Shaping a minibinder against a DNA repair methyltransferase

The target was methylated-DNA--[protein]-cysteine S-methyltransferase from a Calditrichota bacterium: MAGCTENFWVTECKKQLREYFSGERKQFELPLRPSGTAFQRRVWQLLQTIPCGQTTTYGKIAEELGDKKVVRAVGQANGSNPIAIIIPCHRVIGKNDMLIGYGGGLWRKEWLLRHEGYLLI

The starting design was a minibinder of 72 residues: SEEEEEEEFILNMLLSLIVGNAKNREELQRAGEELYDKLAKRYGKEEAEELFEDLKPDMEELYEIFFEKFNQ

Backbone model:
């Protein structure tokens, strides 16, 4: 009988998500391959470098891409993130700590940032 | 390996369908239908039916892990 073994990565994903929500995991270690344009994939890759409990801005991501003129496109790519939470698009904020834009709704973004310790109240 | 690549493909397909997209039971139902369709296109109907039944509990568990925290 073939196929008695569970998918290793699906099992790891469930484990890591539970650890994240319990507060014991700060970083995901999963083989992610999100589909998108080359630009989108570069943005999503940069998002994965933002540590838990920290944030960056759309402008800083544009600078890291080498082109300050792509801030709007960065925001669009961030909002098109196909793998929420694990690719931490919630860690990108607007100028002056403004919480703007999140596909799951602003209250989910606030919840995640509080869970991670960035927002205290 | 081919088995490792298949496991990564399945992981990413589930993540794209569930995490961040299925916000309620109705969207989860549609994600399940899309999962079956994608499996059938890749593997054919017979294998897709078997894989879908194996993956359905995982899909539901991923949804519950994600959704439970936001409903508290």
């Amino acid at each position: 009988m073939a196929g008695c073994t569970e998918n290793f990565w699906v099992t790891e994903c469930k484990k890591q998500l539970r650890e994240y929500f319990s507060g014991e995991r700060k970083q995901f270690e999963l083989p992610l391959r999100p589909s998108g344009t080359a630009f989108q994939r570069r943005v999503w890759q940069l998002l994965q470098t933002i540590p838990c409990g920290q944030t960056t801005t759309y402008g800083k991501i544009a600078e890291e891409l080498g082109d300050k003129k792509v801030v709007r496109a960065v925001g669009q790519a961030n909002g098109s993130n196909p793998i929420a939470i694990i690719i931490p698009c919630h860690r990108v904020i607007g100028k002056n700590d403004m919480l703007i834009g999140y596909g799951g709704g602003l209250w989910r973004k606030e919840w995640l940032l509080r869970h991670e310790g960035y927002l205290l109240i | 390996s081919e088995e490792e690549e298949e496991e990564e493909f399945i992981l990413n397909m589930l993540l794209s369908l569930i995490v961040g997209n299925a916000k309620n039971r109705e969207e989860l139902q549609r994600a399940g239908e899309e999962l079956y369709d994608k499996l059938a296109k890749r593997y054919g109907k017979e294998e897709a039916e078997e894989l879908f039944e194996d993956l359905k509990p995982d899909m539901e568990e991923l949804y519950e892990i994600f959704f439970e925290k936001f409903n508290q």

The site centered on a target helix bearing Val10, Cys13, Lys14, Leu17, Arg18 and Phe21. The binder's first helix lay against its beginning and against the target loops around Pro31 and Ile83. The binder's third helix ran past target Lys14 and Arg18 toward Trp107 and Trp111.

All structures and effects on binding described here were computed, and none was measured. Each design placed substitutions in the best binder so far, which we will call the baseline.

The first design was Asn12Phe. In the binder's first helix, Asn12 had hydrogen-bonded to the backbone of target Pro31 and Arg33. Computed binding went down. The phenylalanine rested against target Arg33, Pro34, Pro82 and Ile83, but that nonpolar contact apparently could not make up for the hydrogen bonds of the amide.

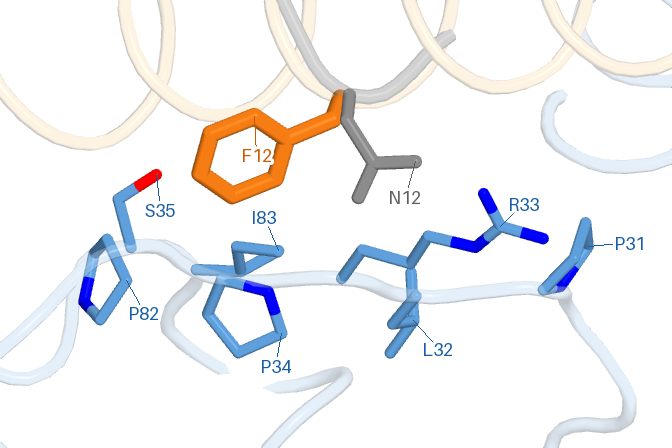
Asn12Phe is shown with the old side chain in gray, the new one in orange, and target residues including Pro31, Arg33 and Ile83 in blue. These views use one predicted model apiece and draw its polar contacts as dashes; the text goes by what most predictions agree on, which may be fewer bonds.

Next came Glu8Asp/Leu11Gln/Lys69Arg. Glu8 had formed a salt bridge with target Arg33, Leu11 had nestled among target Trp9, Val10, Cys13 and Pro31, and Lys69 had touched target Phe21 and Trp111. By the model, this design was far less likely to bind. Asp8 kept the salt bridge and Arg69 still met target Phe21. Gln11 bonded to the backbone of target Pro31 but gave up most of the leucine's packing, while binder Asn12 lost its own bond to that residue. A polar group in a greasy spot was a plausible cause, though it was not tested alone.

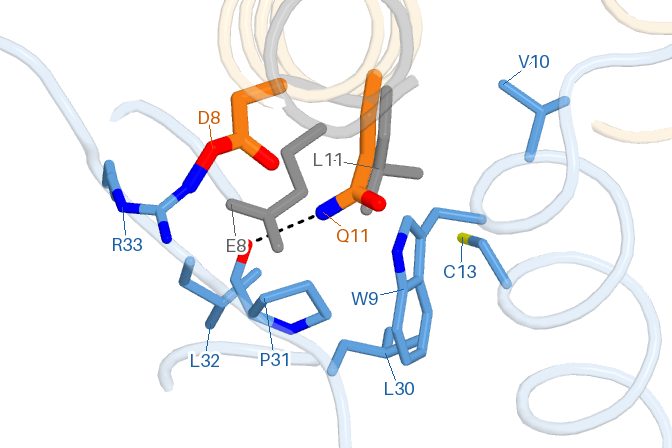
Leu11Gln and Glu8Asp appear with target Trp9, Val10, Cys13, Pro31 and Arg33.

Leu15Trp enlarged a first-helix residue that had sat against target Cys13, Ile83 and Ile86. Computed binding fell sharply. The tryptophan kept those neighbors, reached target Leu17 and hydrogen-bonded to the backbone of target Ala84. These added contacts did not explain the loss, but the ring may have been too bulky for the space.

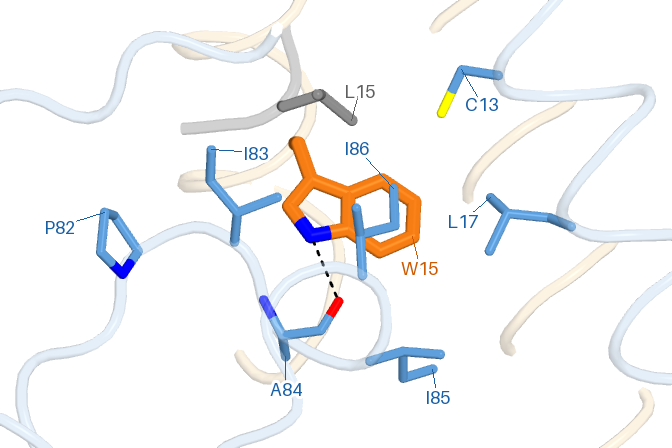
Leu15Trp is drawn among target Cys13, Leu17, Ile83, Ala84 and Ile86.

In Glu4Asn/Glu7Gln/Phe66Val, Glu4 had lacked a steady partner, Glu7 had met target Asn7, and Phe66 had leaned on target Ile85. Computed binding went up, and this design became the baseline. Asn4 hydrogen-bonded to target Trp9, and Gln7 added bonds to the backbone of target Glu6 and Phe8, while Val66 only grazed the target. Amides can donate hydrogen bonds where carboxylates cannot, which may have helped, but the gain belonged to the three substitutions together.

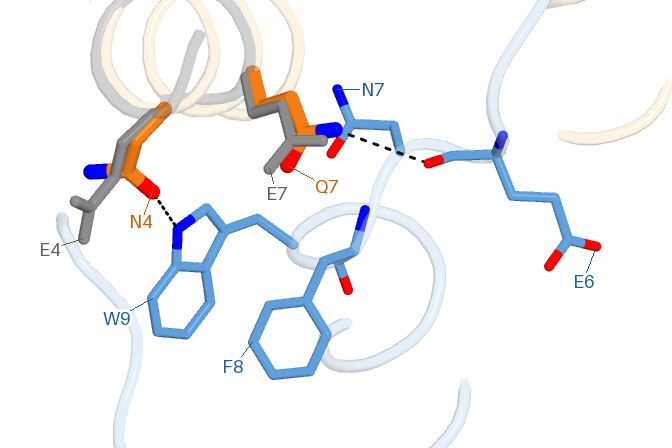
Glu7Gln and Glu4Asn are shown beside target Glu6, Asn7, Phe8 and Trp9.

Asn4Pro then replaced the asparagine that bonded to target Trp9. Computed binding held about level, and Asn4 stayed. Proline found no lasting partner, suggesting that this hydrogen bond was dispensable.

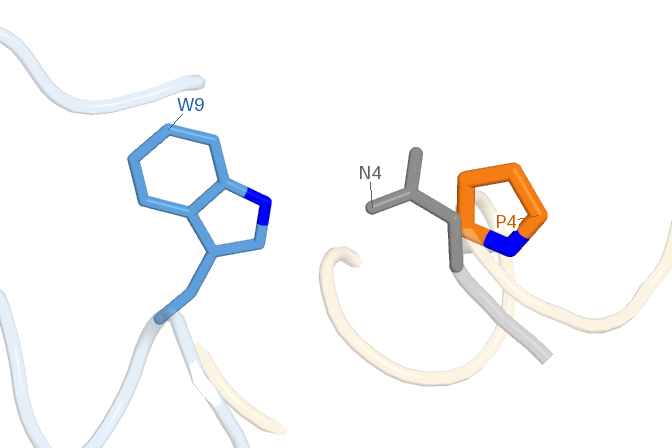
Asn4Pro appears next to target Trp9.

Glu50Phe altered a third-helix position with no stable contact to the target. The design was about as likely to bind, by the model, and was not kept. The ring made no steady contact either, presumably because it lay outside the interface.

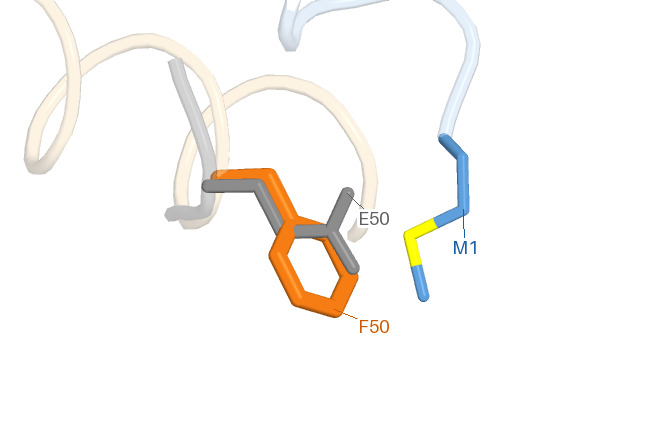
Glu50Phe is drawn with target Met1.

Glu8Leu/Leu62Ala/Ile65Val involved both contact helices. Glu8 had paired with target Arg33, Leu62 had touched target Lys14, and Ile65 had spanned target Lys14, Leu17, Arg18 and Phe21. Computed binding declined. Leu8 lay against target Trp9, Pro31 and Arg33, and binder Glu5 took over the salt bridge. Ala62 scarcely reached the target, and Val65 retained only target Leu17 and Arg18. Thinner packing along the third helix may have contributed, although binder Asn4 and Gln7 also lost hydrogen bonds.

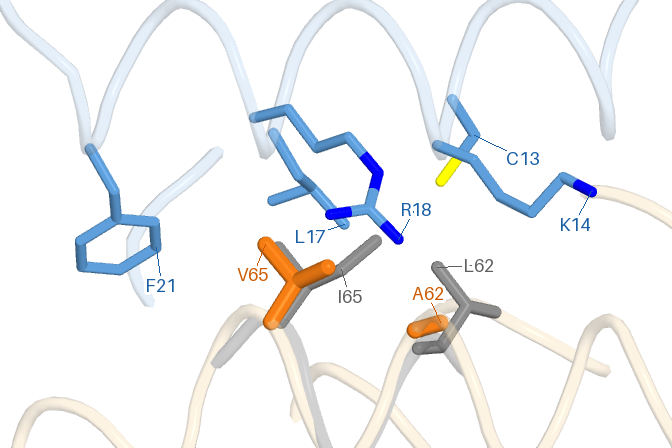
Ile65Val and Leu62Ala are shown with target Cys13, Lys14, Leu17, Arg18 and Phe21.

Leu11Thr/Ile65Trp/Val66Glu replaced the leucine beside target Trp9 and Pro31, the isoleucine along the central target helix, and the valine that skimmed target Leu17, Phe21 and Ile85. The model made this design much less likely to bind. It could not be placed reliably on the target, so no new contacts could be read. Lost packing at 11, crowding at 65 and a charge near nonpolar surface at 66 were all possible causes.

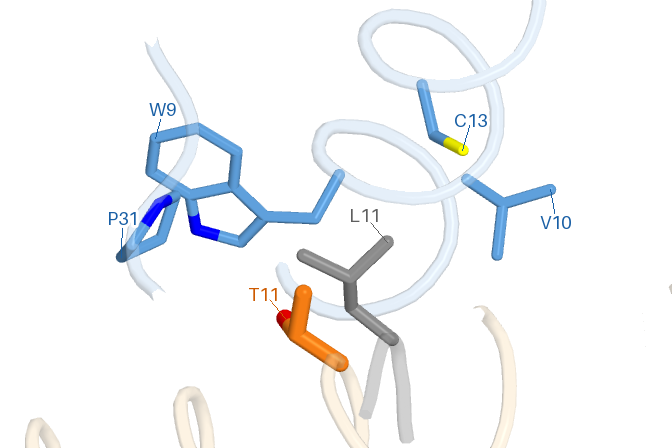
Leu11Thr appears with target Trp9, Val10, Cys13 and Pro31.

With Glu8Thr/Asn12Val/Leu62Asn, the outgoing residues had supplied the salt bridge to target Arg33, the hydrogen bonds to that loop's backbone, and a contact with target Lys14. Computed binding dropped steeply. Again no trustworthy arrangement emerged. Valine, like phenylalanine, has no side-chain amide to hold the loop, which may have mattered, but its effect could not be separated from the others.

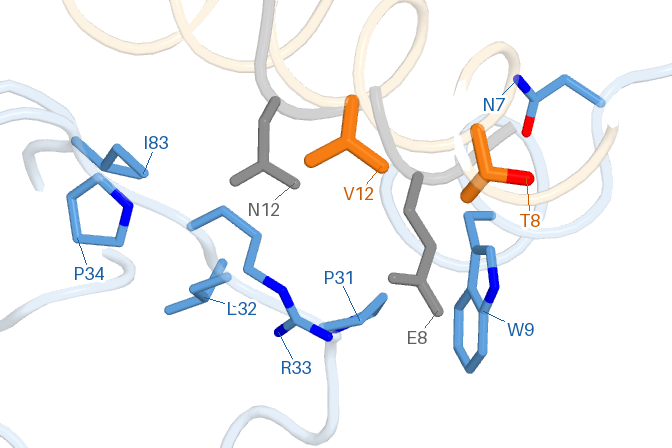
Asn12Val and Glu8Thr are laid onto the earlier design's pose, near target Pro31, Leu32 and Arg33.

Near the end of the third helix, Phe70Leu removed a ring that had nested among target Trp107, Arg108, Trp111 and Leu112. There was little change in computed binding, and the baseline stood. Leucine contacted only target Trp111, so the ring's wider reach seemed unnecessary.

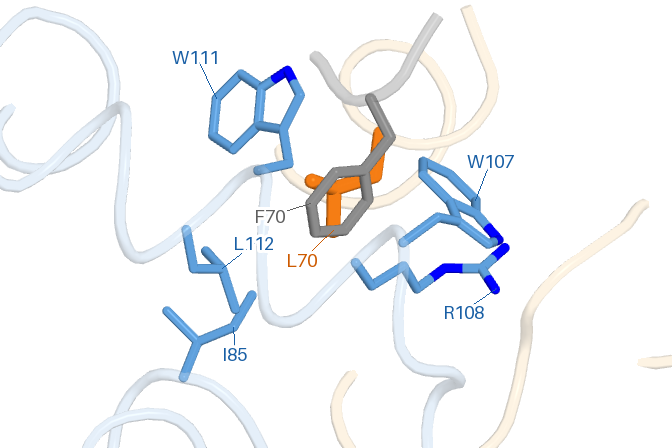
Phe70Leu is drawn with target Trp107, Arg108, Trp111 and Leu112.

Leu15Phe returned to the leucine facing target Cys13, Ile83 and Ile86. Computed binding went down a long way. The ring added contacts with target Leu30 and Leu32, while binder Gln7 lost its bond to the backbone of target Phe8. As with tryptophan, extra bulk may have disturbed the seating of the first helix.

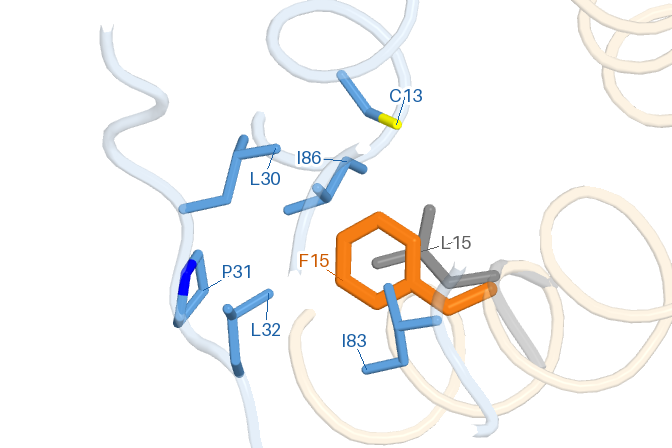
Leu15Phe is shown among target Cys13, Leu30, Leu32, Ile83 and Ile86.

Leu15Ala cut the same leucine, with the same neighbors, back to a methyl group. Computed binding was essentially unchanged, and leucine was retained. Alanine touched only target Ile83, while binder Val19 picked up target Ile86. This position appeared to tolerate spare room much better than crowding.

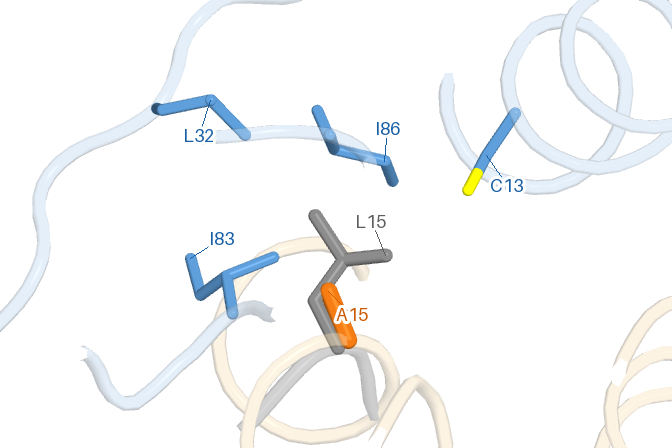
Leu15Ala appears with target Cys13, Leu32, Ile83 and Ile86.

Gln7Glu/Glu8Ile/Glu50Arg followed. Gln7 had bonded to the backbone of target Glu6 and Phe8, Glu8 had paired with target Arg33, and Glu50 had no regular partner. By the model, binding was about as likely as before, so none was carried forward. Glu7 lost those bonds, Ile8 lay against target Trp9, Pro31 and Arg33, and Arg50 stayed free. Binder Glu5 again paired with target Arg33, which together with the new packing may have offset the losses.

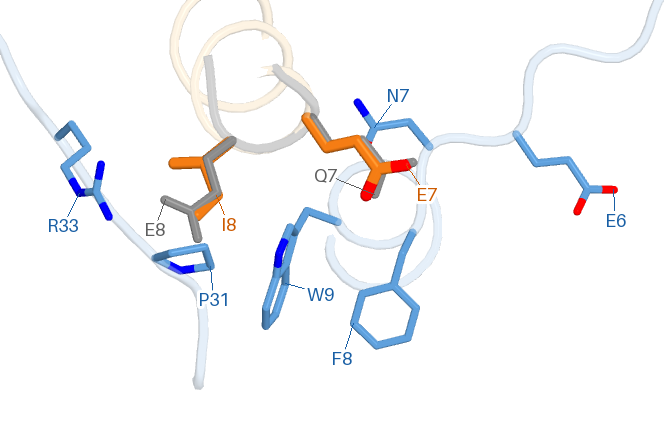
Gln7Glu and Glu8Ile are drawn with target Glu6, Phe8, Trp9, Pro31 and Arg33.

Asp54Ser took a charge from a third-helix position that had no persistent target contact. Computed binding hardly moved, leaving the baseline in place. Serine merely brushed target Gly3, as might be expected at the fringe of the site.

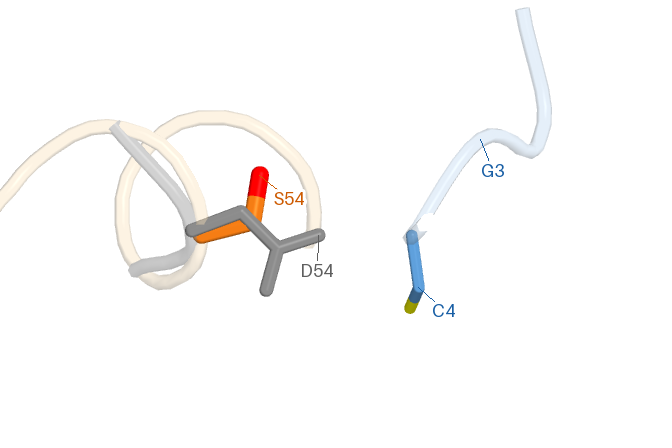
Asp54Ser is shown near target Gly3 and Cys4.

Ile65Tyr changed only the residue lying across target Lys14, Leu17, Arg18 and Phe21. The result was a large fall in computed binding. Tyrosine lost target Lys14, while binder Leu15 parted from target Cys13 and binder Glu61 no longer lay snugly against target Arg18. The larger ring probably fitted poorly between the helices. The earlier valine and tryptophan designs were consistent with a preference for isoleucine, though both carried other substitutions.

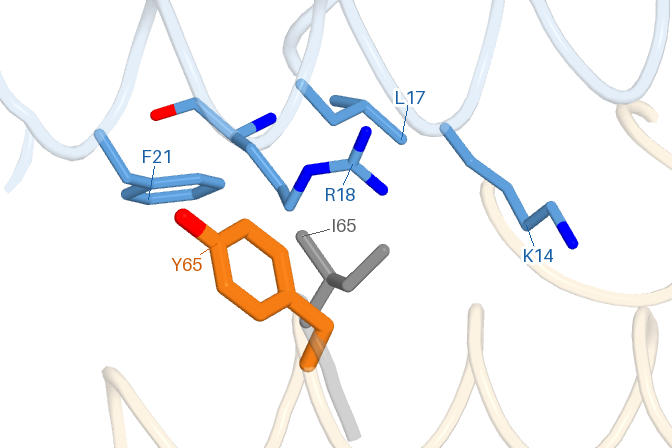
Ile65Tyr appears against target Lys14, Leu17, Arg18 and Phe21.

Glu3Lys reversed a charge near the binder's amino terminus, where glutamate had only glanced against target Thr5. The model found binding similarly likely, and the substitution was dropped. Lysine settled on no partner, so charge here seemed to matter little.

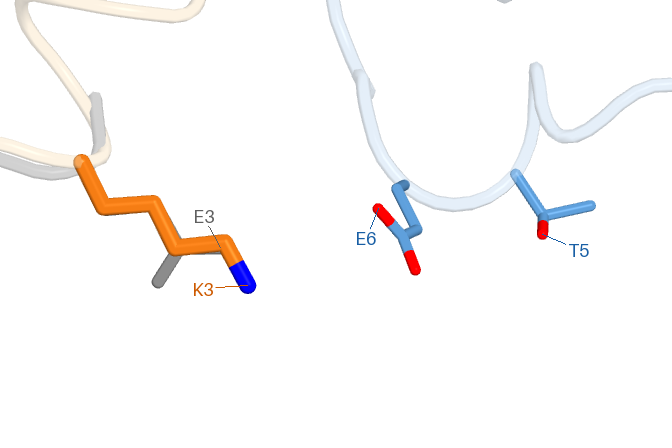
Glu3Lys is drawn beside target Thr5 and Glu6.

Glu61Gly removed a third-helix side chain that had formed salt bridges with target Lys14 and Arg18. Computed binding stayed about the same, and Glu61 remained. Glycine made only faint contact with target Lys14. Salt bridges near solvent often yield little net benefit because water competes for both charges, and that may have applied here.

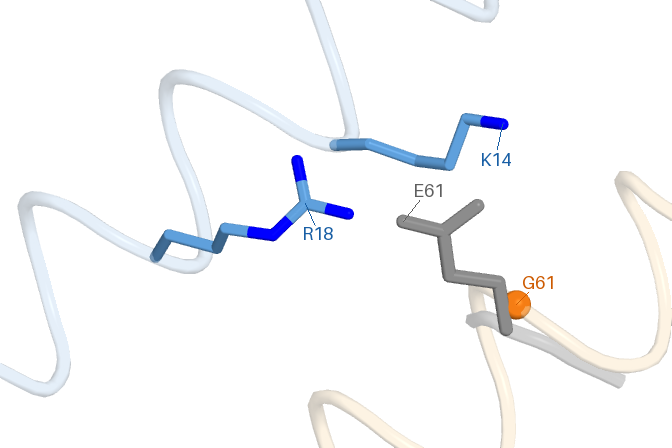
Glu61Gly is shown with target Lys14 and Arg18.

Lys69Gly, farther along that helix, replaced a lysine that in this baseline only skimmed target Phe21 and Trp111. The design was more likely to bind, by the model, and became the new baseline. Glycine itself made little contact, but binder Val66 settled onto target Ile85, and binder Gln72 hydrogen-bonded to the backbone of target Phe21. Binder Leu15 and Ile65 lost some packing. Removing the long side chain may have let the binder's end sit more comfortably.

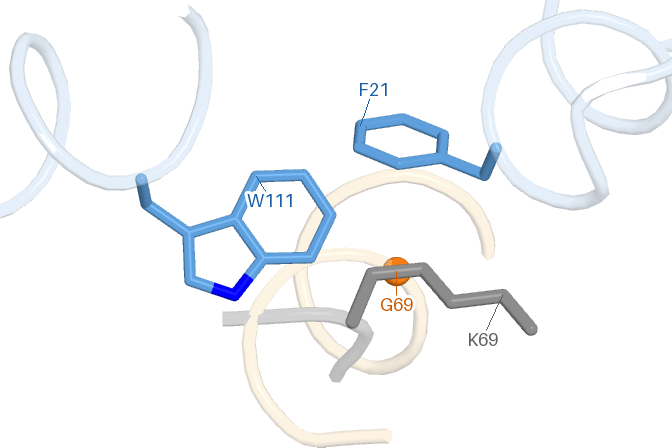
Lys69Gly appears beside target Phe21 and Trp111.

Phe70Tyr added a hydroxyl to the ring that now touched target Phe21, Ile85, Trp107, Arg108, Trp111 and Leu112. Computed binding showed no clear shift, so phenylalanine stayed. Tyr70 lost target Phe21 and gained a hydrogen bond from its own backbone to target Trp111, apparently an even trade.

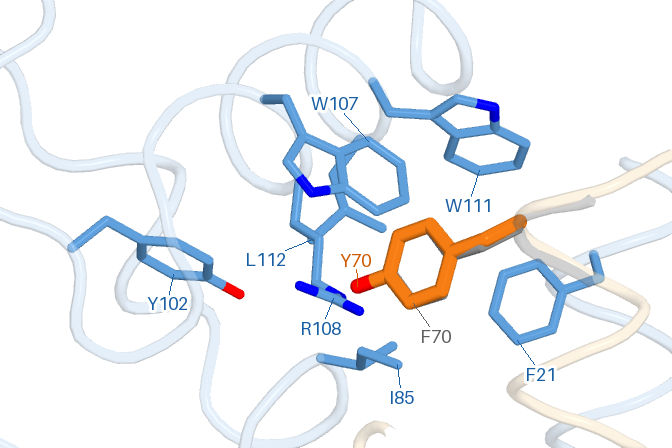
Phe70Tyr is drawn among target Phe21, Ile85, Trp107, Arg108, Trp111 and Leu112.

The best design overall carried Glu4Asn/Glu7Gln/Phe66Val/Lys69Gly. By the model it was far more likely to bind than the start, and its interface was predicted with confidence. Its sequence was: SEENEEQEFILNMLLSLIVGNAKNREELQRAGEELYDKLAKRYGKEEAEELFEDLKPDMEELYEIVFEGFNQ

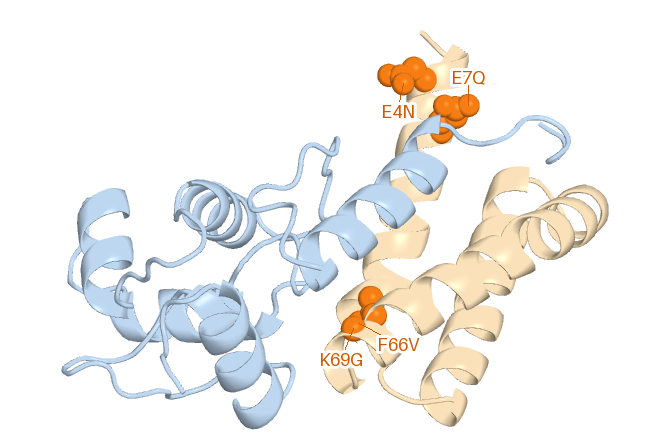
The final complex shows the target in pale blue and the binder in pale orange, with side chains that differ from the start as orange spheres.

So what did this target want from a binder? On the binder's first helix, the predictions favored Asn12, whose amide held the backbone of target Pro31 and Arg33, and a modest aliphatic side chain at 15. Leucine or alanine served there, while aromatic rings were costly despite touching more of the target. Nonpolar Leu11 also looked worth keeping, though it was only changed alongside other residues. Asn4 and Gln7 arrived with Val66 in a favorable combination, but neither amide appeared indispensable.

On the third helix, the predictions favored isoleucine at 65 against the central target helix, glycine at 69, and a hydrophobic residue at 70 facing target Trp111, where phenylalanine, leucine and tyrosine all served. Keeping Leu62 seemed prudent, again on the evidence of combined substitutions. Charges at binder positions 3, 50, 54 and even 61 made little computed difference. The things to avoid, by these predictions, were aromatic bulk at 15 or 65, loss of the amide at 12 and, less certainly, a polar side chain at 11.